Researcher: The target is a YitH acetyltransferase (GNAT) domain-containing protein from Actinomycetes.

Target sequence: MYYPDAVTLHEGAVPDDFLPGVDTASPGCSVKDSFATLDLTSYGFGVLFHAQWIHRPAGLPVAAAPGLRTERVATAARLRDWQDAWHGGAGAPDVFRPALLDDPSVLVLAVLDGDDLAGGAVLNRGSGPVGVSNLYATDPGGTAAIWSSAITAAADHFPGLPLVGYERGDGLTPALAGGFTVLGPLRVWLHSSSSRRRLRVG

Starting nanobody, numbered sequentially along the chain: QVQLVESGGGLVQAGDSLRLSCAASGRTEEILLMGWFRQAPGKERERVASIFAENGRIDYADSVKGRFTISRDNAKRTLYLQMNTLKPEDTAVYYCAAPYSEYIQYWGQGTQVTVSS

Here is the predicted structure of the unmutated complex.
């Protein structure tokens, strides 16, 4: 759900081969172009954003984040609070559905300063490394500490595994400071008709 | 964080024109897609127009095609909607929107457009 719905797994992926299996009429139809090699313009897509894949080996030292603690988000009410903070207070109503909390491969991580939500991330164990996504800090100056907390939590919950994710724009710098390195570019394409996810006649 | 503020709405007569503006502030350099949506009383919000920054792709709802023009001024970080030949059915609150990711979309507070017959 919160990882790509259509993802290219090698540089030779061809749109004519995989797009017929993609529902471009559905809201939020996106393609993760994992190697930044596709041109989906003629298929009705535009680039939503550019990013860099990042990787962190297991076992590197982790900078301290004193005063912060982590907990698993385990209830729908806590997930709503977490989601509001992740969005920046504007409230996307149902991006993270409560059913996500029942997925044993997923850890929705809250980072707390006392009783206050200071940030979070989603950790997802796939077939190899642990994916880190949707990392946020409620104070932009605190992002490095949120990375340290997420890295520590990943090591506690999924010991011995490397971390992967992607970051964009100003979010890249604190990840690199936390021991991640860049693996290569990606971009996410969005189908223009997906902005018509409301009911239509015709 | 991105903030969007719409302006330019008002009361006009059928056949008139209006131009809406949406001023974007905050971390706007990473926004590659912007659009206009509208919501009439008792109806669901619908897309009016959208524009992708990199390839220049523009998409319009069928109901406004040929009458409305979306444009953006990257230097001013402003999105425009030129609305010509307005009809009473164009009456709605118009919202500016800027998707940030697959999951996060920023919205303005909206500006009212009322077209009397």
């Amino acid at each position: 759900m919160y990882y790509p719905d259509a993802v290219t797994l090698h540089e030779g992926a061809v749109p004519d081969d995989f797009l017929p299996g993609v529902d471009t009429a559905s809201p939020g139809c996106s393609v993760k172009d994992s190697f930044a090699t596709l041109d989906l313009t003629s298929y009705g897509f535009g680039v939503l954003f550019h990013a860099q894949w990042i990787h962190r080996p297991a076992g590197l030292p982790v900078a301290a984040a004193p005063g912060l603690r982590t907990e698993r988000v385990a209830t729908a009410a806590r997930l709503r609070d977490w989601q509001d903070a992740w969005h920046g207070g504007a409230g996307a109503p149902d991006v993270f559905r409560p059913a996500l909390l029942d997925d044993p491969s997923v850890l929705v991580l809250a980072v707390l300063d006392g009783d206050d939500l200071a940030g979070g991330a989603v950790l997802n164990r796939g077939s190899g490394p642990v994916g880190v996504s949707n990392l946020y800090a409620t104070d932009p100056g605190g992002t490095a500490a949120i990375w340290s907390s997420a890295i520590t939590a990943a090591a506690d919950h999924f010991p011995g595994l490397p971390l992967v994710g992607y970051e964009r724009g100003d979010g890249l710098t604190p990840a690199l400071a936390g021991g991640f390195t860049v693996l290569g570019p990606l971009r996410v394409w969005l189908h223009s008709s997906s902005s018509r996810r409301r009911l239509r006649v015709g | 964080q991105v903030q969007l503020v719409e302006s330019g709405g008002g009361l006009v007569q059928a056949g008139d024109s209006l131009r809406l503006s949406c001023a974007a502030s905050g971390r706007t350099e990473e926004i590659l897609l912007m659009g206009w949506f509208r919501q009439a009383p008792g109806k669901e919000r619908e897309r009016v127009a959208s524009i992708f920054a990199e390839n220049g792709r523009i998409d319009y709802a069928d109901s406004v095609k040929g009458r409305f023009t979306i444009s953006r001024d990257n230097a001013k970080r402003t999105l425009y909607l030129q609305m010509n030949t307005l009809k009473p059915e164009d009456t709605a609150v118009y919202y500016c929107a800027a998707p940030y990711s697959e999951y996060i979309q920023y919205w303005g507070q909206g500006t009212q457009v009322t077209v009397s017959s």

Modeller: Every structure and outcome here is a computed prediction rather than a measurement.

Researcher: How does changing the binder's serine 101 to aspartate, in CDR3, compare with the start?

Modeller: It is predicted to fare better, and becomes the current lead. Ser101 only grazes the target's Leu48, Phe49 and Arg168, whereas aspartate rests against Phe49. Its negative charge may suit the nearby Arg168, though no salt bridge appears.

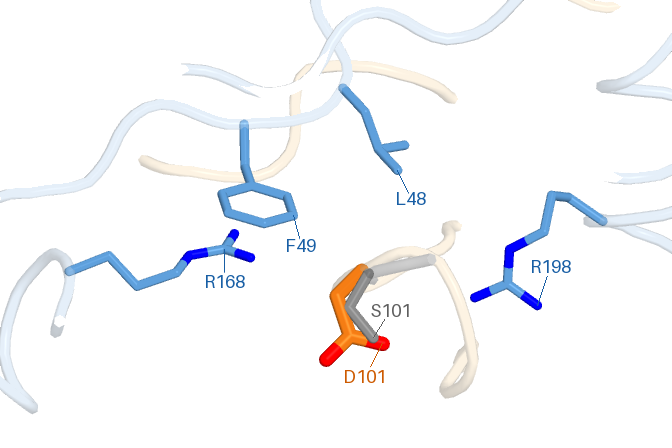
Serine 101 to aspartate near target Leu48, Phe49 and Arg168, with the old side chain gray, the new orange and target residues blue. Each close-up shows one of several predicted models, with close polar atoms joined by dashes; the description keeps to bonds found in a majority of the models.

Researcher: Which way do leucine 32 to isoleucine, tyrosine 100 to asparagine and aspartate 101 to proline shift affinity?

Modeller: Sharply downward, by prediction. The original residues touch the target's Val47, Leu48, Arg168 and Phe49, but the mutant cannot be placed reliably, so contacts cannot explain the loss.

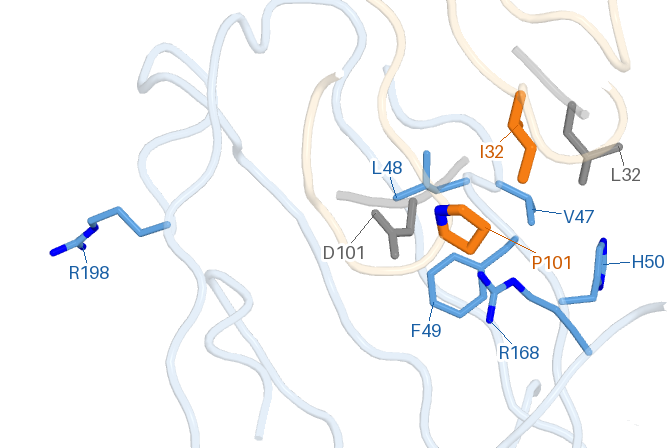
Leucine 32 to isoleucine and aspartate 101 to proline, near target Leu48 and Phe49.

Researcher: What is the net effect of asparagine 55 to aspartate, proline 99 to leucine and isoleucine 104 to glutamine?

Modeller: A large predicted loss in binding. The binder shifts, and its CDR2 residue 55 trades hydrogen bonds with target Thr41 and Phe45 for one to Val47's backbone. Leu99 keeps target Leu48 but loses Leu199, while Gln104 adds target His87. No single replacement can be blamed.

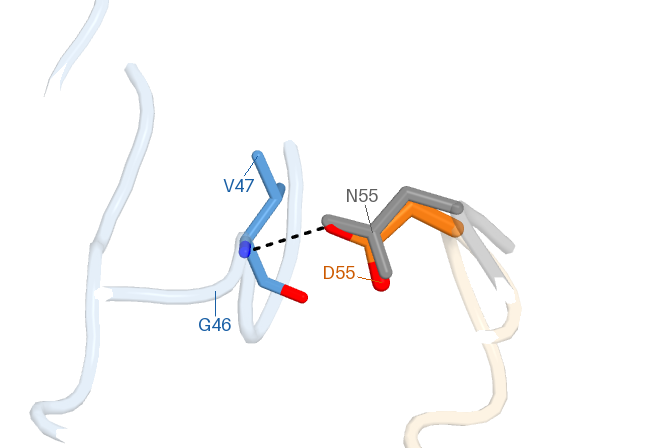
Asparagine 55 to aspartate beside target Gly46 and Val47, with the old binder laid onto the new pose.

Researcher: What do tyrosine 103 to leucine and isoleucine 104 to lysine do?

Modeller: Together they enhance predicted binding, and both enter the current lead. Leu103 keeps the target's Trp86 and Val95 and also meets Tyr2, a fitting hydrophobic setting. Ile104 simply lay against target Trp86; lysine also hydrogen-bonds to its backbone and reaches His87, plausibly because its long chain ends in a donor.

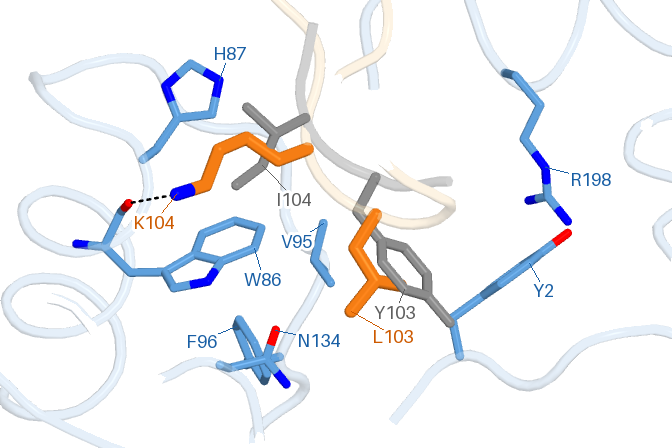
Tyrosine 103 to leucine and isoleucine 104 to lysine, among target Tyr2, Trp86, His87 and Val95.

Researcher: Do leucine 32 to glycine, proline 99 to arginine and tyrosine 100 to isoleucine improve the fit?

Modeller: Yes, modelled binding improves, and all three join the current lead. Gly32, in CDR1, largely releases target Leu48, while Arg99 retains it. Ile100 keeps the backbone hydrogen bond to target Arg168 without tyrosine's packing. The binder resettles, its Tyr106 bonding to target His87's backbone and its Gln1 meeting target Gly88, so the benefit may be indirect.

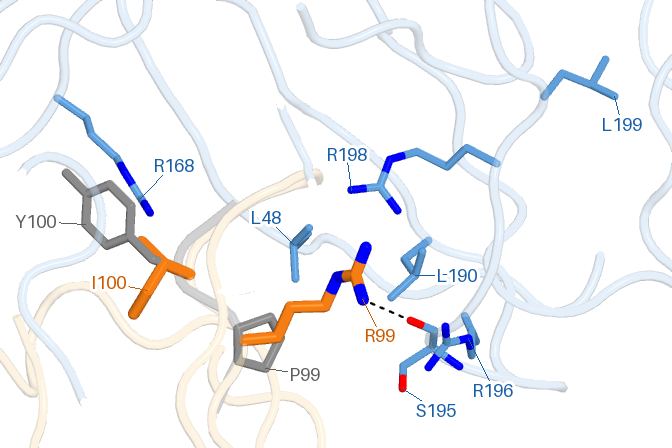
Proline 99 to arginine and tyrosine 100 to isoleucine, near target Leu48 and Arg168.

Researcher: How does the mutant with phenylalanine 52 to lysine and arginine 99 to alanine fare?

Modeller: Far worse than the current lead, in the predictions. Phe52, in CDR2, covers the target's Gly46, Val47, Leu190 and Ser192; lysine keeps only the first two. Ala99 scarcely reaches target Leu48. Lost nonpolar packing at either position could be responsible.

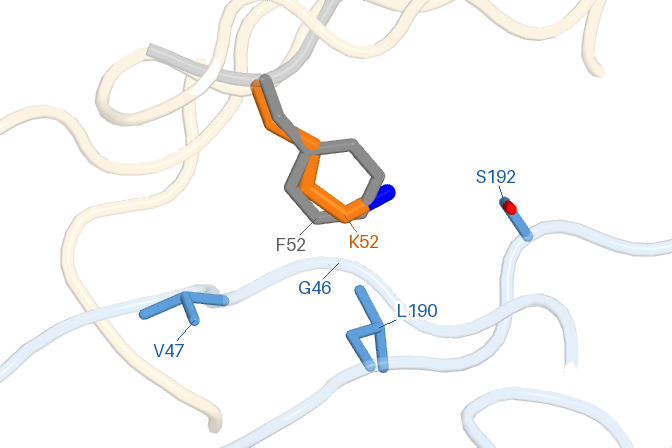
Phenylalanine 52 to lysine, beside target Gly46, Val47, Leu190 and Ser192.

Researcher: Where does affinity go with lysine 104 to tyrosine and tyrosine 106 to serine?

Modeller: It is expected to drop. Tyr104 gains the target's Pro93 and Val95 but loses the bond to Trp86's backbone, and Ser106 lets go of target His87. The binder moves, and the added packing apparently cannot make up for these losses.

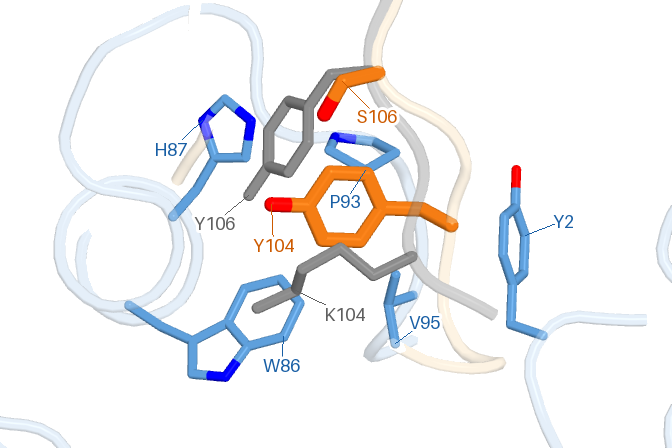
Lysine 104 to tyrosine and tyrosine 106 to serine near target Trp86 and His87, with the old binder laid onto the new pose.

Researcher: What is the net result of glycine 32 to serine, glutamate 54 to arginine and tyrosine 106 to leucine?

Modeller: A large loss in computed binding, although Ser32 adds hydrogen bonds to target Leu48 and Arg168. Arg54 retains target His50 but loses Val47, and Leu106 touches target His87 without tyrosine's hydrogen bond. The binder's Phe52 also leaves target Leu190. New hydrogen bonds evidently need not mean a better design.

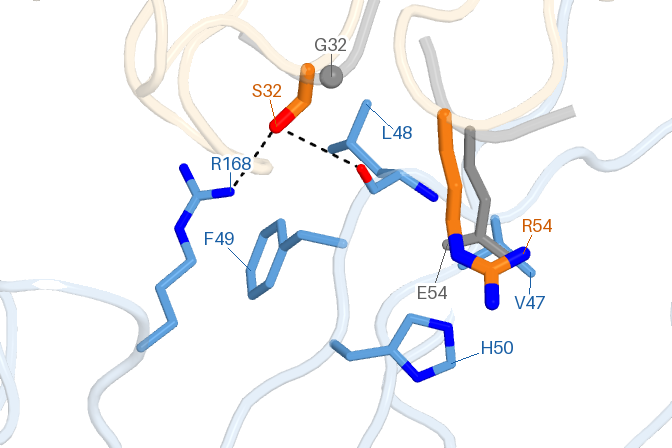
Glutamate 54 to arginine and glycine 32 to serine, near target Leu48, His50 and Arg168.

Researcher: What happens with arginine 27 to tyrosine, leucine 33 to valine and isoleucine 100 to phenylalanine?

Modeller: Predicted binding is impaired. Tyr27 loses arginine's faint contact with target Asp170, Val33 settles against target Leu48, and Phe100 keeps the backbone bond to target Arg168. The binder shifts, and Arg168 loses its bond to the binder's Glu30 while pairing with Glu29. These exchanges offer no clear cause.

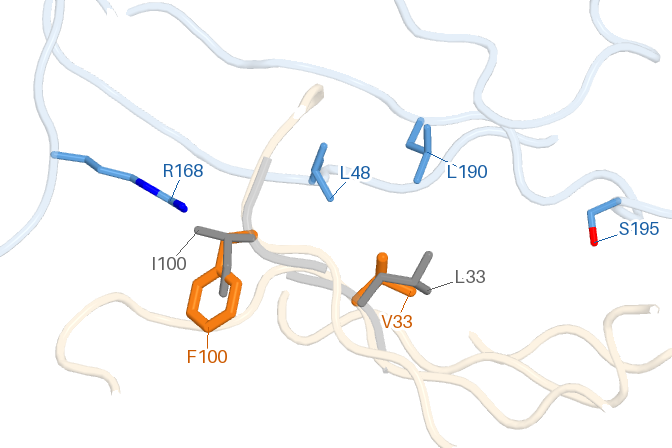
Isoleucine 100 to phenylalanine and leucine 33 to valine, near target Leu48 and Arg168.

Researcher: Is complementarity improved by lysine 104 to valine and glutamine 105 to tyrosine?

Modeller: No, modelled binding worsens. Val104 sits against target Trp86 and Pro93 but has no side-chain donor for Trp86's backbone. Tyr105 loses the backbone hydrogen bond Gln105 made to target His87. Both changes probably loosen the hold on this helix.

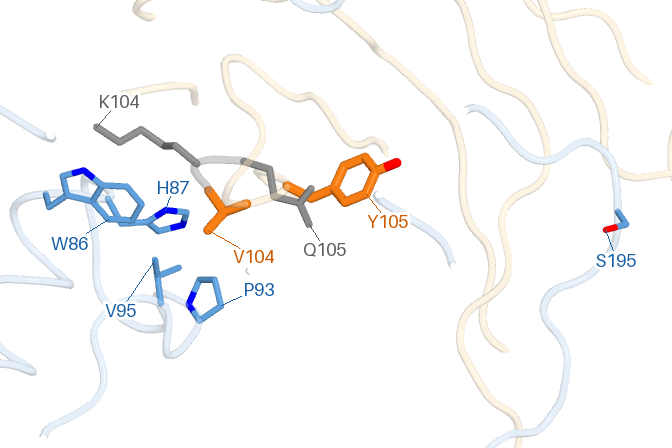
Lysine 104 to valine and glutamine 105 to tyrosine, beside target Trp86, His87 and Pro93.

Researcher: How do leucine 33 to tyrosine, glutamate 54 to tyrosine and tyrosine 106 to tryptophan compare with the current lead?

Modeller: They are predicted to fare worse. Tyr33 firms up a faint contact with target Leu190, and Trp106 bonds to target His87 itself instead of its backbone. Tyr54 spreads along target Val47 to His50 but lacks glutamate's hydrogen bond. The added bulk may be what displaces the binder, whose Arg99 leaves target Leu48.

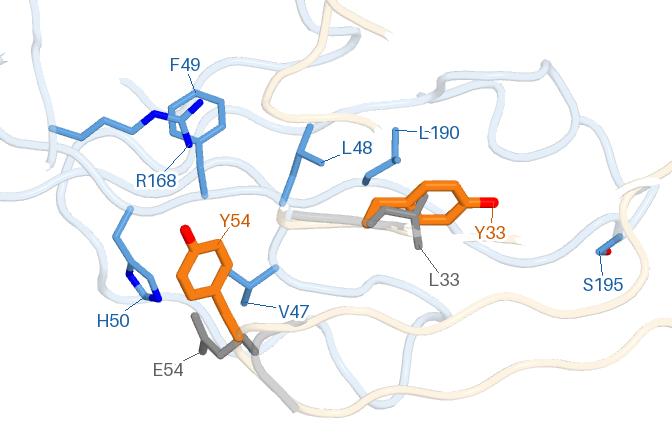
Glutamate 54 to tyrosine and leucine 33 to tyrosine, near target Val47, His50 and Leu190.

Researcher: In which direction do glutamate 54 to lysine and arginine 99 to leucine move affinity?

Modeller: Downward, according to the prediction. Leu99 keeps target Leu48 and adds Arg198 and Leu199, but Lys54 abandons target His50 for Phe49. That histidine may prefer an acidic partner, though position 54 never changes alone in these mutants.

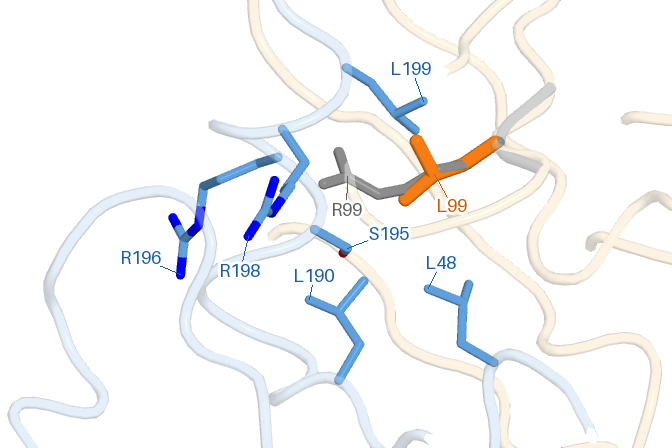
Arginine 99 to leucine, near target Leu48, Arg198 and Leu199.

Researcher: What is the overall effect of glycine 32 to asparagine, arginine 99 to tyrosine and glutamate 102 to proline?

Modeller: A net loss in predicted binding. Asn32 now lies against target Leu48 and Phe49, while Tyr99 swaps target Leu48 for Leu190. Pro102 keeps target Val188 but exchanges Phe49 for Ser30 and Leu48. The binder shifts, perhaps because proline constrains CDR3, although any of the three could contribute.

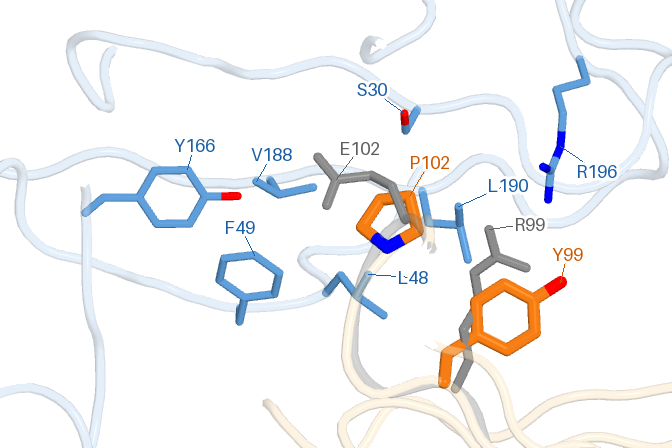
Glutamate 102 to proline and arginine 99 to tyrosine, near target Leu48, Phe49, Val188 and Leu190.

Researcher: What do arginine 27 to aspartate, aspartate 101 to tyrosine and tyrosine 106 to asparagine do?

Modeller: They severely impair computed binding. Asp27 has no stable contact, whereas arginine brushed target Asp170. Tyr101 keeps target Phe49 and adds Arg168, but gives up the negative charge. Asn106 hardly reaches target His87, and the binder's Leu103 loses target Trp86, suggesting a weaker grip on the helix.

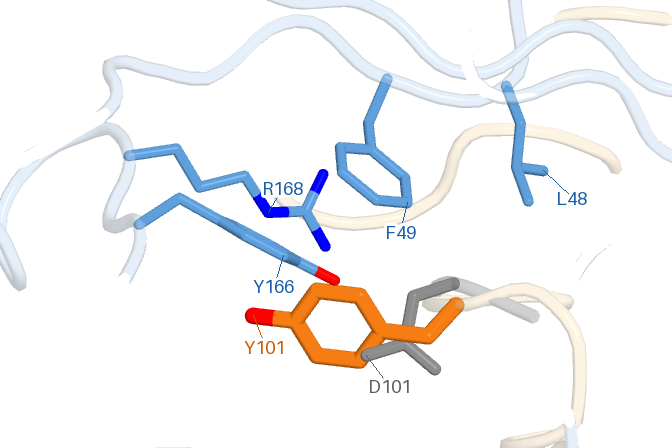
Aspartate 101 to tyrosine, beside target Phe49 and Arg168.

Researcher: Do glutamate 29 to leucine, lysine 104 to tryptophan and tyrosine 106 to proline improve the interface?

Modeller: No, predicted binding worsens greatly. Leu29 removes a like-charge approach to target Asp170, but the binder shifts and none of the new residues holds a stable contact. Losing the bonds from Lys104 and Tyr106 to target Trp86 and His87 likely outweighs any relief.

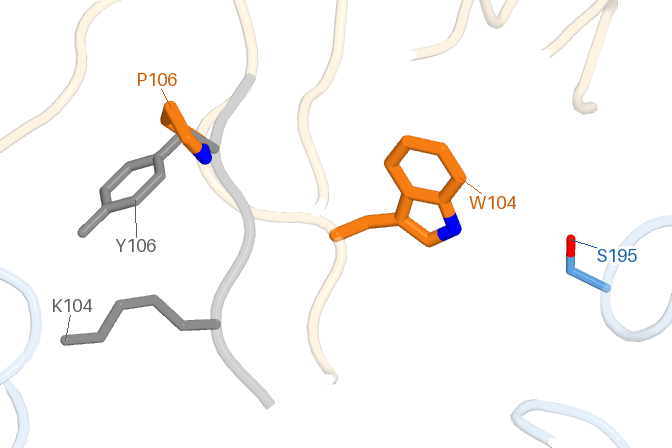
Lysine 104 to tryptophan and tyrosine 106 to proline, with target Ser195 shown and the old binder laid onto the new pose.

Researcher: Which design is best overall?

Modeller: The current lead, which carries Gly32, Arg99, Ile100, Asp101, Leu103 and Lys104. It is predicted to bind far better than the start, with a confidently modelled interface.

Final sequence: QVQLVESGGGLVQAGDSLRLSCAASGRTEEIGLMGWFRQAPGKERERVASIFAENGRIDYADSVKGRFTISRDNAKRTLYLQMNTLKPEDTAVYYCAARIDELKQYWGQGTQVTVSS

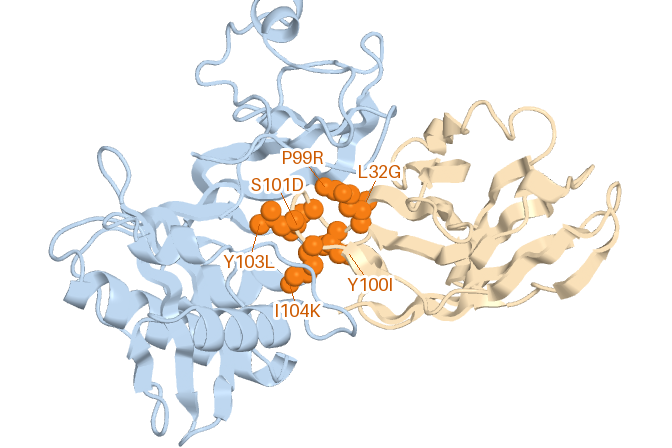
The whole final complex, with the target pale blue, the binder pale orange and side chains differing from the start as orange spheres.

Researcher: What does this target want from a binder?

Modeller: At the target's Trp86 and His87, the predictions favor hydrophobic Leu103 beside residues that both pack and hydrogen-bond to the helix backbone, Lys104 and Tyr106, supported by Gln105.

Along the target's Gly46 to His50 strand, they favor aromatic Phe52, acidic Glu54 at His50, long Arg99 against Leu48, and Asp101 and Glu102 against Phe49, with glycine at binder position 32. The binder's Glu30 and Ile100 hold target Arg168 through their backbones, while its polar Arg47, Arg57 and Asp59 bond to target Ser192.

Only Asp101 is supported by a single replacement; the other preferences are inferred from combinations or unchanged contacts. With that caution, the predictions favor avoiding positive charge at binder positions 52 and 54, new prolines in CDR3, and extra packing gained at the cost of the hydrogen bonds at 54, 104 and 106.